# Fitting a minibinder to a GAF domain

A surface that mixes charged, polar and oily groups poses a chemical problem: a binder must cover the oily parts without stranding polar atoms that would otherwise bond with water. This site on a GAF domain-containing protein from Mammaliicoccus was such a surface.

Target sequence: MSNDFNFQEQLNQIRATYEYDFVGLAMSSEQSAPFHIKWRYVSGNLNHRYKNIVLRSGRGIAGIVIKSGKQITIQDMTNSPYQDQLFNYPIIQCEQLTALVAMPLWRQNRVCGVLLFGQRDNKPLPENDVTHFKRFGPFYGKDMINS

Starting minibinder: MATKEEIEALYARSDRVTAEYEEWLRSGGAEDMSPEGARRSSRYGNEINQLLIKAARLERERARQ

The two are predicted to dock like this:
Amino acid sequence: MSNDFNFQEQLNQIRATYEYDFVGLAMSSEQSAPFHIKWRYVSGNLNHRYKNIVLRSGRGIAGIVIKSGKQITIQDMTNSPYQDQLFNYPIIQCEQLTALVAMPLWRQNRVCGVLLFGQRDNKPLPENDVTHFKRFGPFYGKDMINS
Amino acid sequence: MATKEEIEALYARSDRVTAEYEEWLRSGGAEDMSPEGARRSSRYGNEINQLLIKAARLERERARQ
């Protein structure tokens, strides 16, 4: 049985279990398309505008994570020294996020996806660190690739 | 202060550019691996995202009034 993984149900479960306002999964395009990154699954979204967002490597939160392979954590956007630049990221604006964690998802030693966990209304990020996933469907967390 | 109608117009324009991008992809853009294809894809993405960012920002500002 290959790949019965339900991304939407998992995002819904993570959001409920860890009490995030928003959870999103961005993925790189198919191999035959121009190199673009789309938010493929979301939970807790305010509307459907995320569907229009088109990112490339290095652009937007997901594009930066995919290019760098490094997690981004923003504890408080309203007190961040980068706040003017952070509001120029479309997912932050469309979903009105005030804090987030965006982690890389690995496959075959490449970053192919991004999980983003976000809060609104100046809610803090939960103490639990969701970035320690060993596996997320066909993807692996950083700890698996280093072992 | 932007009106509801002005904000809706920005979202509608973003939707139109998105539809143009998707049509370009269907018409061969998805297979266009040339530098010109990459630049065109970037222009679509940049315009779509800038319209979304502007509309969402104005919508948030209006909601605070």

All structures and binding outcomes here were predicted from models of the complex, not measured.

The binder began with two helices against the target. On helix 1, Tyr11 lay against target Arg49, Asp15 and Thr18 met target Asn52, and Tyr21 touched target Val54. On helix 2, Asn49 hydrogen-bonded to the target's Val54 backbone, with Ile48, Leu52 and Ile53 packing alongside. Each step edited the baseline, meaning the best design so far, and was judged against it.

## Step 1

Changing alanine 56 to glutamine and arginine 57 to proline was predicted to diminish binding sharply. Both original residues had rested on target Gln93, and Arg57 had hydrogen-bonded to target Asn88. The variant had no reliable placement, perhaps because proline, lacking a backbone amide hydrogen, disturbed helix 2. The starting design remained the baseline.

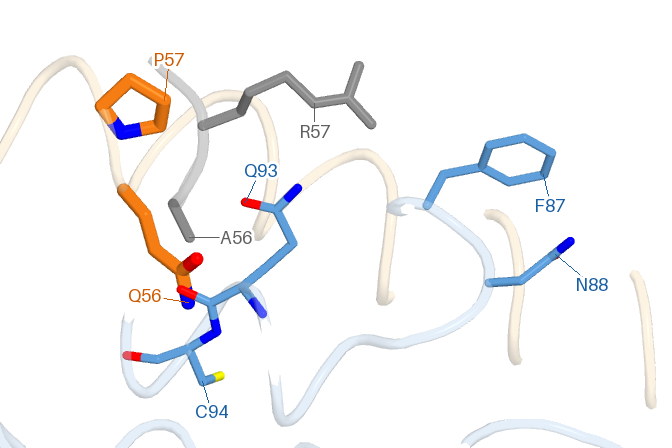
Alanine 56 to glutamine and arginine 57 to proline near target Asn88 and Gln93, with old side chains gray, new ones orange and target residues blue. Only one of the repeated predictions is pictured each time, with dashes for its possible hydrogen bonds; only those that persist from model to model count as bonds in the text.

## Step 2

Asparagine 46 to serine, with alanine 56 to methionine, was predicted to diminish binding greatly, and neither was kept. Asn46 had grazed target Arg59, while Ala56 had sat against target Gln93. No trustworthy complex emerged. Both longer replacements at binder position 56 accompanied losses, suggesting limited room, although neither was tested alone.

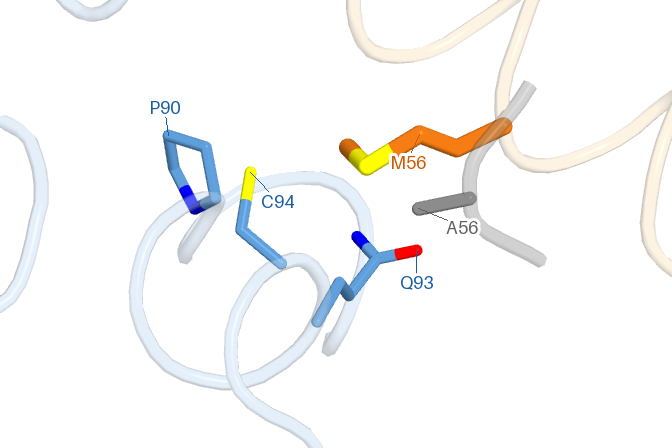
Alanine 56 to methionine beside target Pro90, Gln93 and Cys94.

## Step 3

Together, glycine 45 to phenylalanine and leucine 52 to tryptophan were predicted to diminish binding severely. Gly45 had skimmed target Val54, and Leu52 had nestled against target Asn52, Ile53 and Cys94. The large rings may have held the helix away, but their placement was uncertain. The baseline stood.

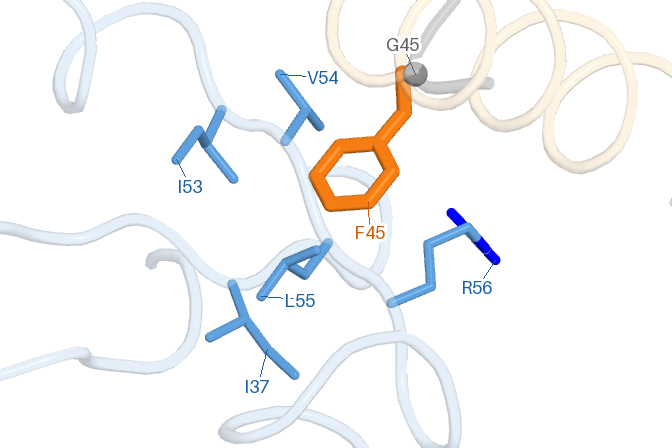
Glycine 45 to phenylalanine, overlaid on the earlier pose, near target Ile53, Val54 and Leu55.

## Step 4

Editing leucine 25 to tryptophan and serine 41 to tyrosine was predicted to leave binding about the same. Leu25 had touched target Pro34, whereas Trp25 packed and hydrogen-bonded with target His36. Tyr41 traded serine's hydrogen bond to target Arg56 for one to the target's Leu55 backbone, and lay against target Val54 and Arg56. The added contacts brought no evident advantage, and the edits were dropped.

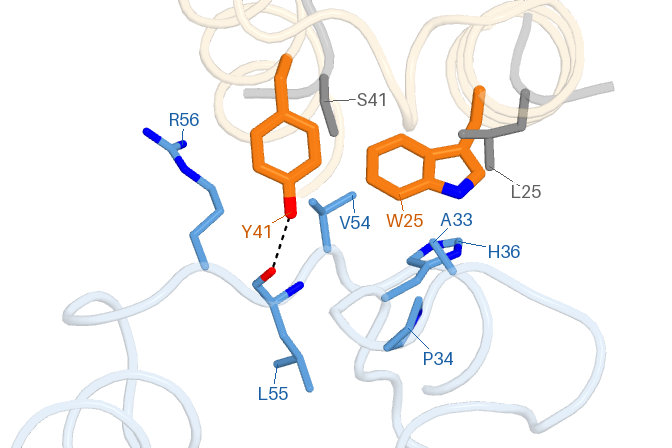
Serine 41 to tyrosine and leucine 25 to tryptophan among target Pro34, His36, Val54 and Arg56.

## Step 5

Aspartate 15 to tyrosine plus isoleucine 53 to methionine was predicted to diminish binding steeply. Asp15 had hydrogen-bonded to target Asn52, and binder Ile53 had fitted against target Asn88, Tyr89, Pro90 and Gln93. Losing either the polar bond or the branched shape could explain why no dependable arrangement emerged. Both edits were discarded.

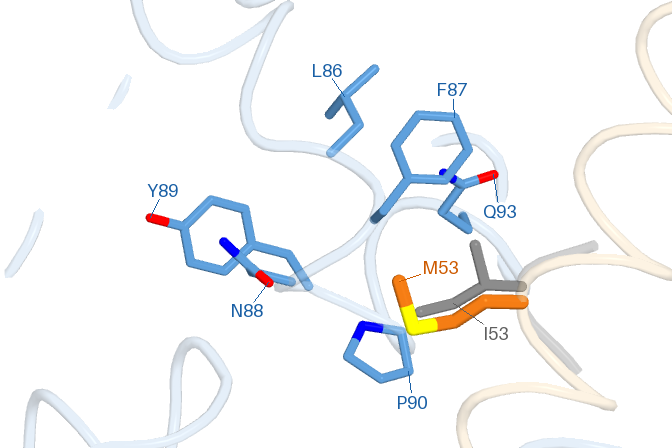
Binder isoleucine 53 to methionine near target Asn88, Tyr89, Pro90 and Gln93.

## Step 6

Changing methionine 33 to arginine and asparagine 46 to aspartate was predicted to boost binding. Where Asn46 had only brushed target Arg59, Asp46 formed a salt bridge, adding negative charge with little change in shape. In the binder's loop, Met33 had grazed target Ser32 and Ala33, while Arg33 found no lasting partner. The aspartate therefore seemed the likelier cause, and both edits entered the baseline.

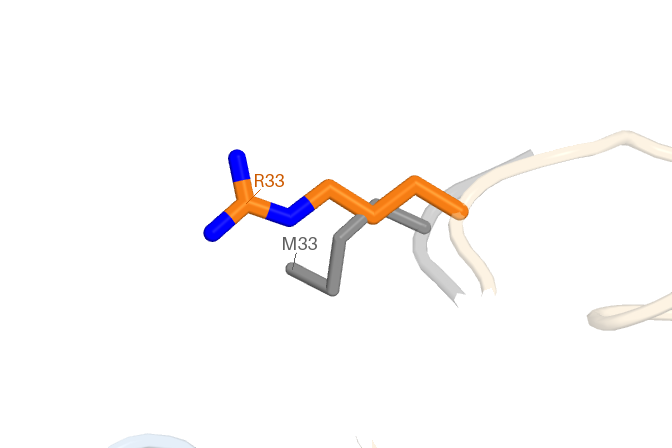
Methionine 33 to arginine, with the old binder overlaid on the new pose and no target residue close enough to draw.

## Step 7

Isoleucine 48 to valine and leucine 52 to serine were predicted to diminish binding drastically. Ile48 had covered target Asn52 and Val54, and Leu52 had met target Asn52 and Ile53. Shrinking both probably removed nonpolar surface that seated the helix, though the variant could not be placed reliably. Neither edit was retained.

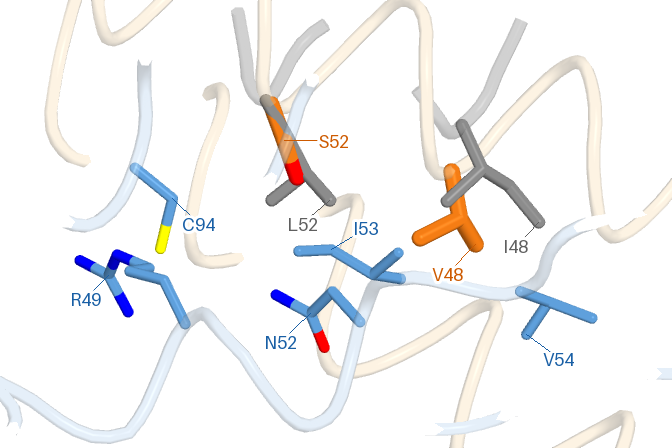
Leucine 52 to serine and isoleucine 48 to valine opposite target Asn52, Ile53 and Val54.

## Step 8

Pairing isoleucine 48 to tryptophan with asparagine 49 to serine was predicted to diminish binding greatly, so the baseline held. Both original residues had touched target Val54, with Asn49 also bonding to its backbone. No convincing complex formed. Tryptophan may have crowded the site, or serine may have been too short to reach that backbone.

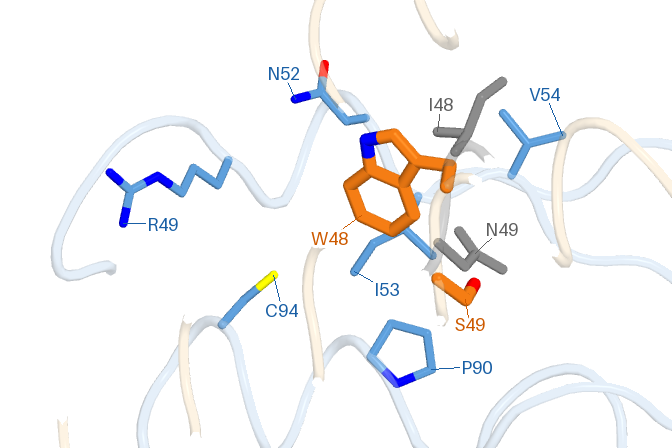
Isoleucine 48 to tryptophan and asparagine 49 to serine near target Asn52, Val54 and Pro90.

## Step 9

Serine 41 to aspartate, alongside leucine 58 to glutamate, was predicted to boost binding. Ser41 had made only glancing contact with target Arg56, but Asp41 formed salt bridges with target Arg56 and Arg59. Binder Tyr21 gained a hydrogen bond to target Arg56, while binder Arg60 slipped off target Gln96. Position 58 had no persistent target contact before or after, making charge pairing the more plausible explanation. Both edits were carried forward.

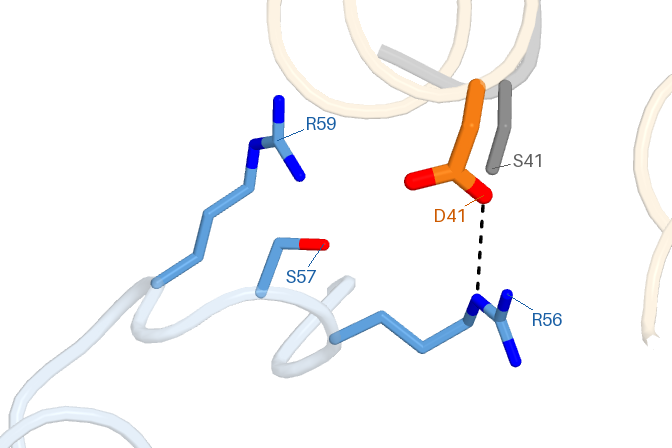
Serine 41 to aspartate beside target Arg56, Ser57 and Arg59.

## Step 10

The edits threonine 18 to leucine and leucine 52 to tryptophan were predicted to diminish binding sharply and were set aside. Both original residues had leaned on target Asn52, with Leu52 also reaching target Ile53 and Cys94. As in step 3, a design carrying Trp52 had no credible placement, hinting that the ring was too large.

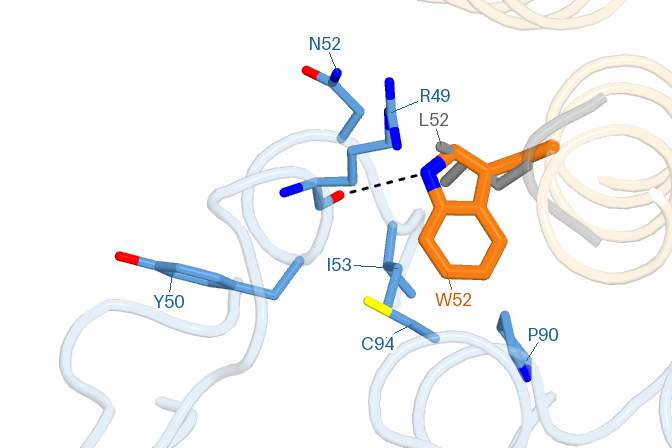
Leucine 52 to tryptophan among target Asn52, Ile53 and Cys94.

## Step 11

Converting asparagine 49 to leucine and arginine 57 to histidine was predicted to diminish binding severely. Asn49 and Arg57 had hydrogen-bonded to the target backbone at Val54 and Phe87, respectively. Leucine's side chain cannot hydrogen-bond and histidine has less reach than arginine, so either could account for the poorly defined complex. The baseline was unchanged.

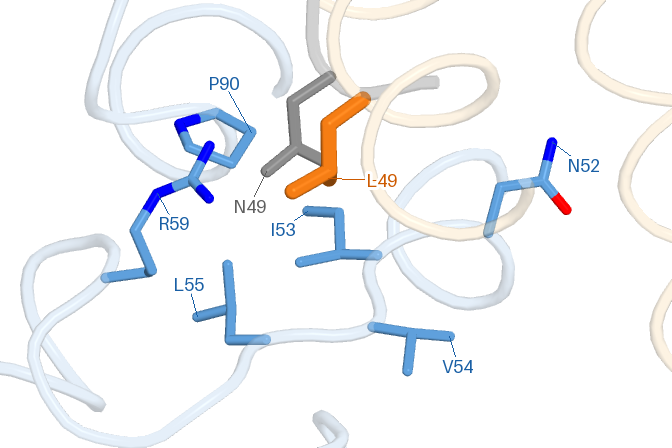
Asparagine 49 to leucine near target Ile53, Val54 and Pro90.

## Step 12

Isoleucine 48 to phenylalanine, with arginine 57 to leucine, was predicted to diminish binding greatly. Ile48 had packed against target Asn52 and Val54, but Phe48 merely skimmed target Asn52 and Ile53. Leu57 lost arginine's hold on target Phe87 and scarcely reached target Gln93. Hydrophobic character apparently could not substitute for fit, and the pair was dropped.

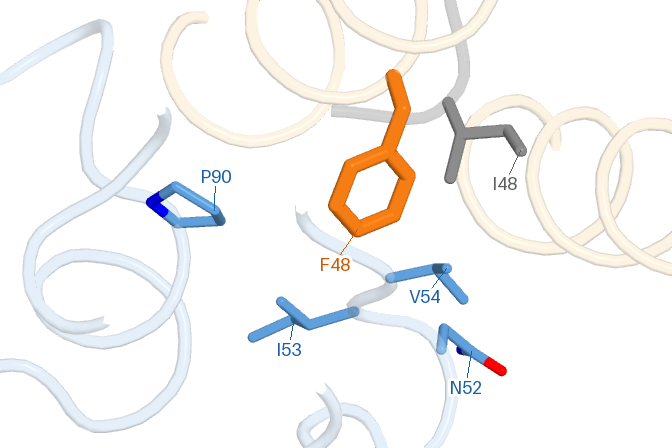
Isoleucine 48 to phenylalanine beside target Asn52, Ile53 and Val54.

## Step 13

With alanine 30 to glutamine and arginine 60 to asparagine, binding was predicted to stay essentially level. Both original residues had touched the target only lightly. Gln30 settled on target Pro34, and Asn60 hydrogen-bonded to target Gln96 and the Gln93 backbone. However, packing was lost between binder Ile48 and target Asn52, and between binder Ile53 and target Gln93, possibly offsetting the gains. Neither edit was adopted.

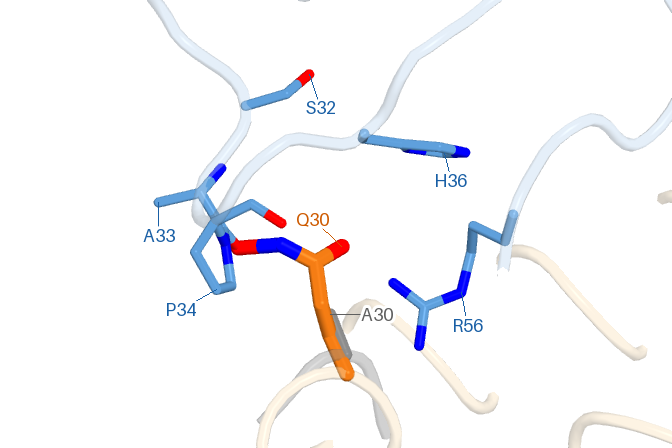
Alanine 30 to glutamine near target Ala33, Pro34 and Arg56.

## Step 14

Glutamate 22 to arginine and arginine 60 to valine were predicted to make little difference to binding. Glu22 had brushed target Lys38, and Arg22 put a like charge close to it. Val60 sat more snugly on target Gln96 than arginine had. These effects may have cancelled, or both positions may have mattered little. The baseline stayed.

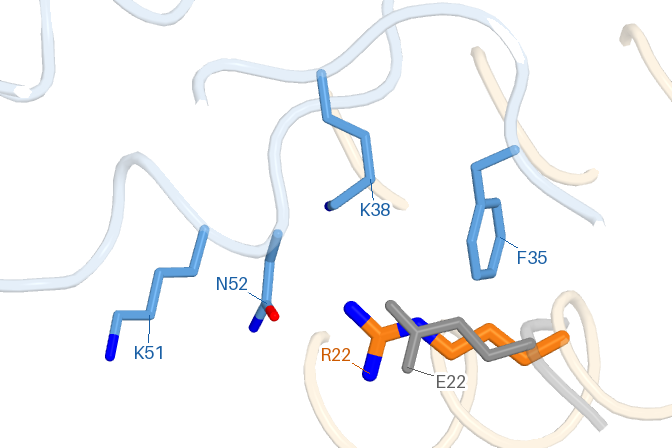
Glutamate 22 to arginine near target Phe35, Lys38 and Lys51.

## Step 15

Changing aspartate 15 to glutamine and glycine 45 to lysine was predicted to diminish binding. Gln15 gave up aspartate's salt bridge to target Arg49 and hydrogen bond to target Asn52. Unlike glycine, Lys45 reached the target's Phe35 backbone and pressed on its Val54, but binder Asp41 and Tyr21 lost their bonds to target Arg56. The polar losses seemingly outweighed the gains, and the edits were discarded.

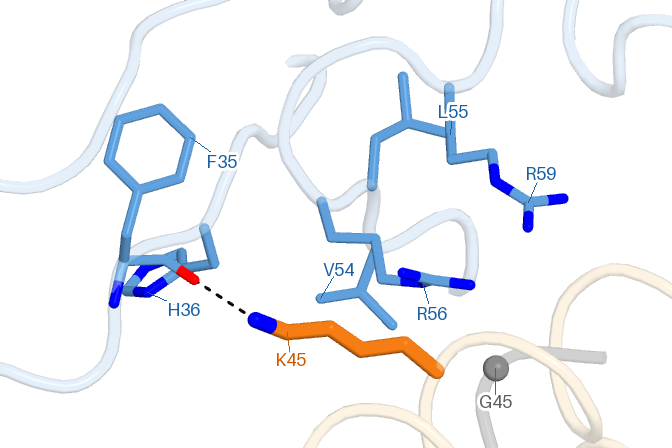
Glycine 45 to lysine among target Phe35, Val54, Arg56 and Arg59.

## Step 16

Together, tyrosine 11 to arginine and leucine 52 to arginine were predicted to diminish binding drastically. Tyr11 had lain against target Arg49, where another arginine would risk repulsion. Leu52 had met target Asn52, Ile53 and Cys94, probably a costly place to bury charge. The new contacts were too uncertain to read, and the baseline stood.

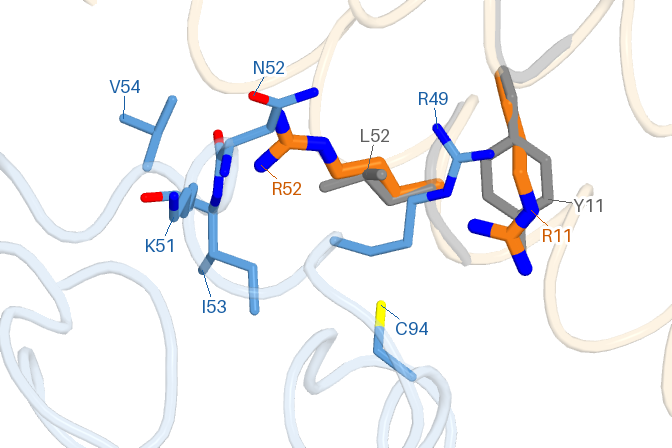
Leucine 52 to arginine and tyrosine 11 to arginine, overlaid on the earlier pose, near target Arg49, Asn52 and Cys94.

## Step 17

Serine 14 to aspartate plus serine 42 to aspartate was predicted to boost binding. Asp14 turned a faint contact with target Asn52 into a hydrogen bond. Ser42 had hydrogen-bonded to target Arg59, whereas Asp42 held it through a salt bridge and a backbone hydrogen bond. Binder Ile53 also gained packing against target Phe87. Either aspartate could have contributed, and both joined the baseline.

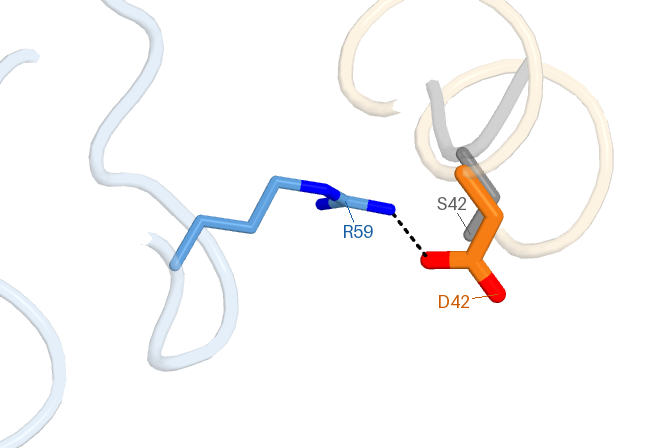
Serine 42 to aspartate beside target Arg59.

## Step 18

Editing tyrosine 11 to phenylalanine and aspartate 46 to asparagine was predicted to diminish binding steeply. Phe11 preserved the packing against target Arg49. At target Arg59, however, Asn46 offered a hydrogen bond in place of a salt bridge, binder Asp41 lost its bridge, and binder Asp42 lost its backbone bond. This echoed step 6 in pointing to the charge at position 46, although tyrosine's hydroxyl might also have mattered. Neither edit was kept.

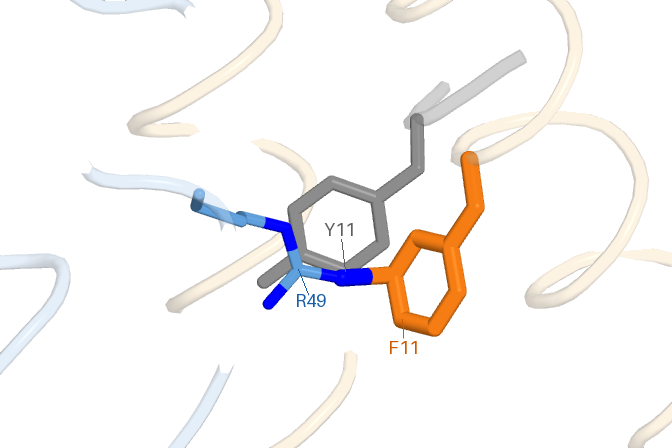
Tyrosine 11 to phenylalanine beside target Arg49.

## The resulting design

The best design came from step 17 and carried the edits of steps 6, 9 and 17: Asp14, Arg33, Asp41, Asp42, Asp46 and Glu58. Together they were predicted to boost binding greatly over the start. The interface was modeled with confidence, and binder Arg33 now rested on target Phe35.

Final sequence: MATKEEIEALYARDDRVTAEYEEWLRSGGAEDRSPEGARRDDRYGDEINQLLIKAAREERERARQ

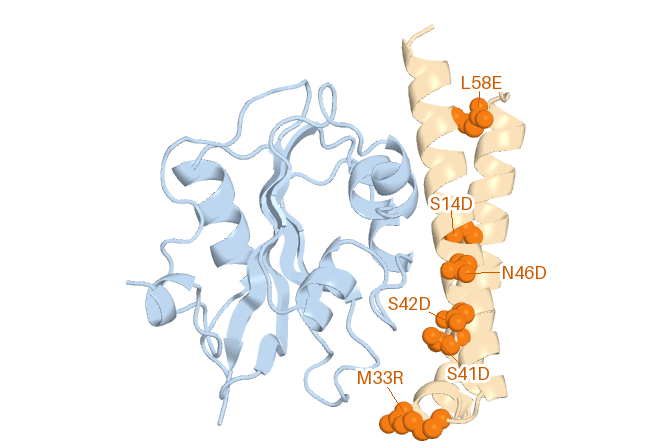
The whole final complex, with the target pale blue, the binder pale orange and side chains that differ from the start as orange spheres.

## What this target wanted

Because edits came in pairs, preferences at single positions remained inferences. Most clearly, the predictions favored aspartates at binder positions 41, 42 and 46, facing target Arg56 and Arg59. Every improvement added one of these acids. Short hydrogen-bond acceptors at binder positions 14 and 15 suited target Asn52, and Tyr11 provided a flat surface for target Arg49.

The predictions also favored preserving the middle of helix 2: aliphatic Ile48 and Leu52 against the target stretch from Asn52 to Val54, the Asn49 amide at the target's Val54 backbone, and binder Ile53 and Arg57 beside target Phe87. Small residues appeared preferable at binder positions 45 and 56, whereas new contacts from positions 25, 30 and 60 brought no net gain.

The changes to avoid, by these predictions, were bulky rings at binder positions 45, 48 and 52, shrinking or charging the nonpolar center, proline within helix 2, and removing the acids at positions 15 and 46.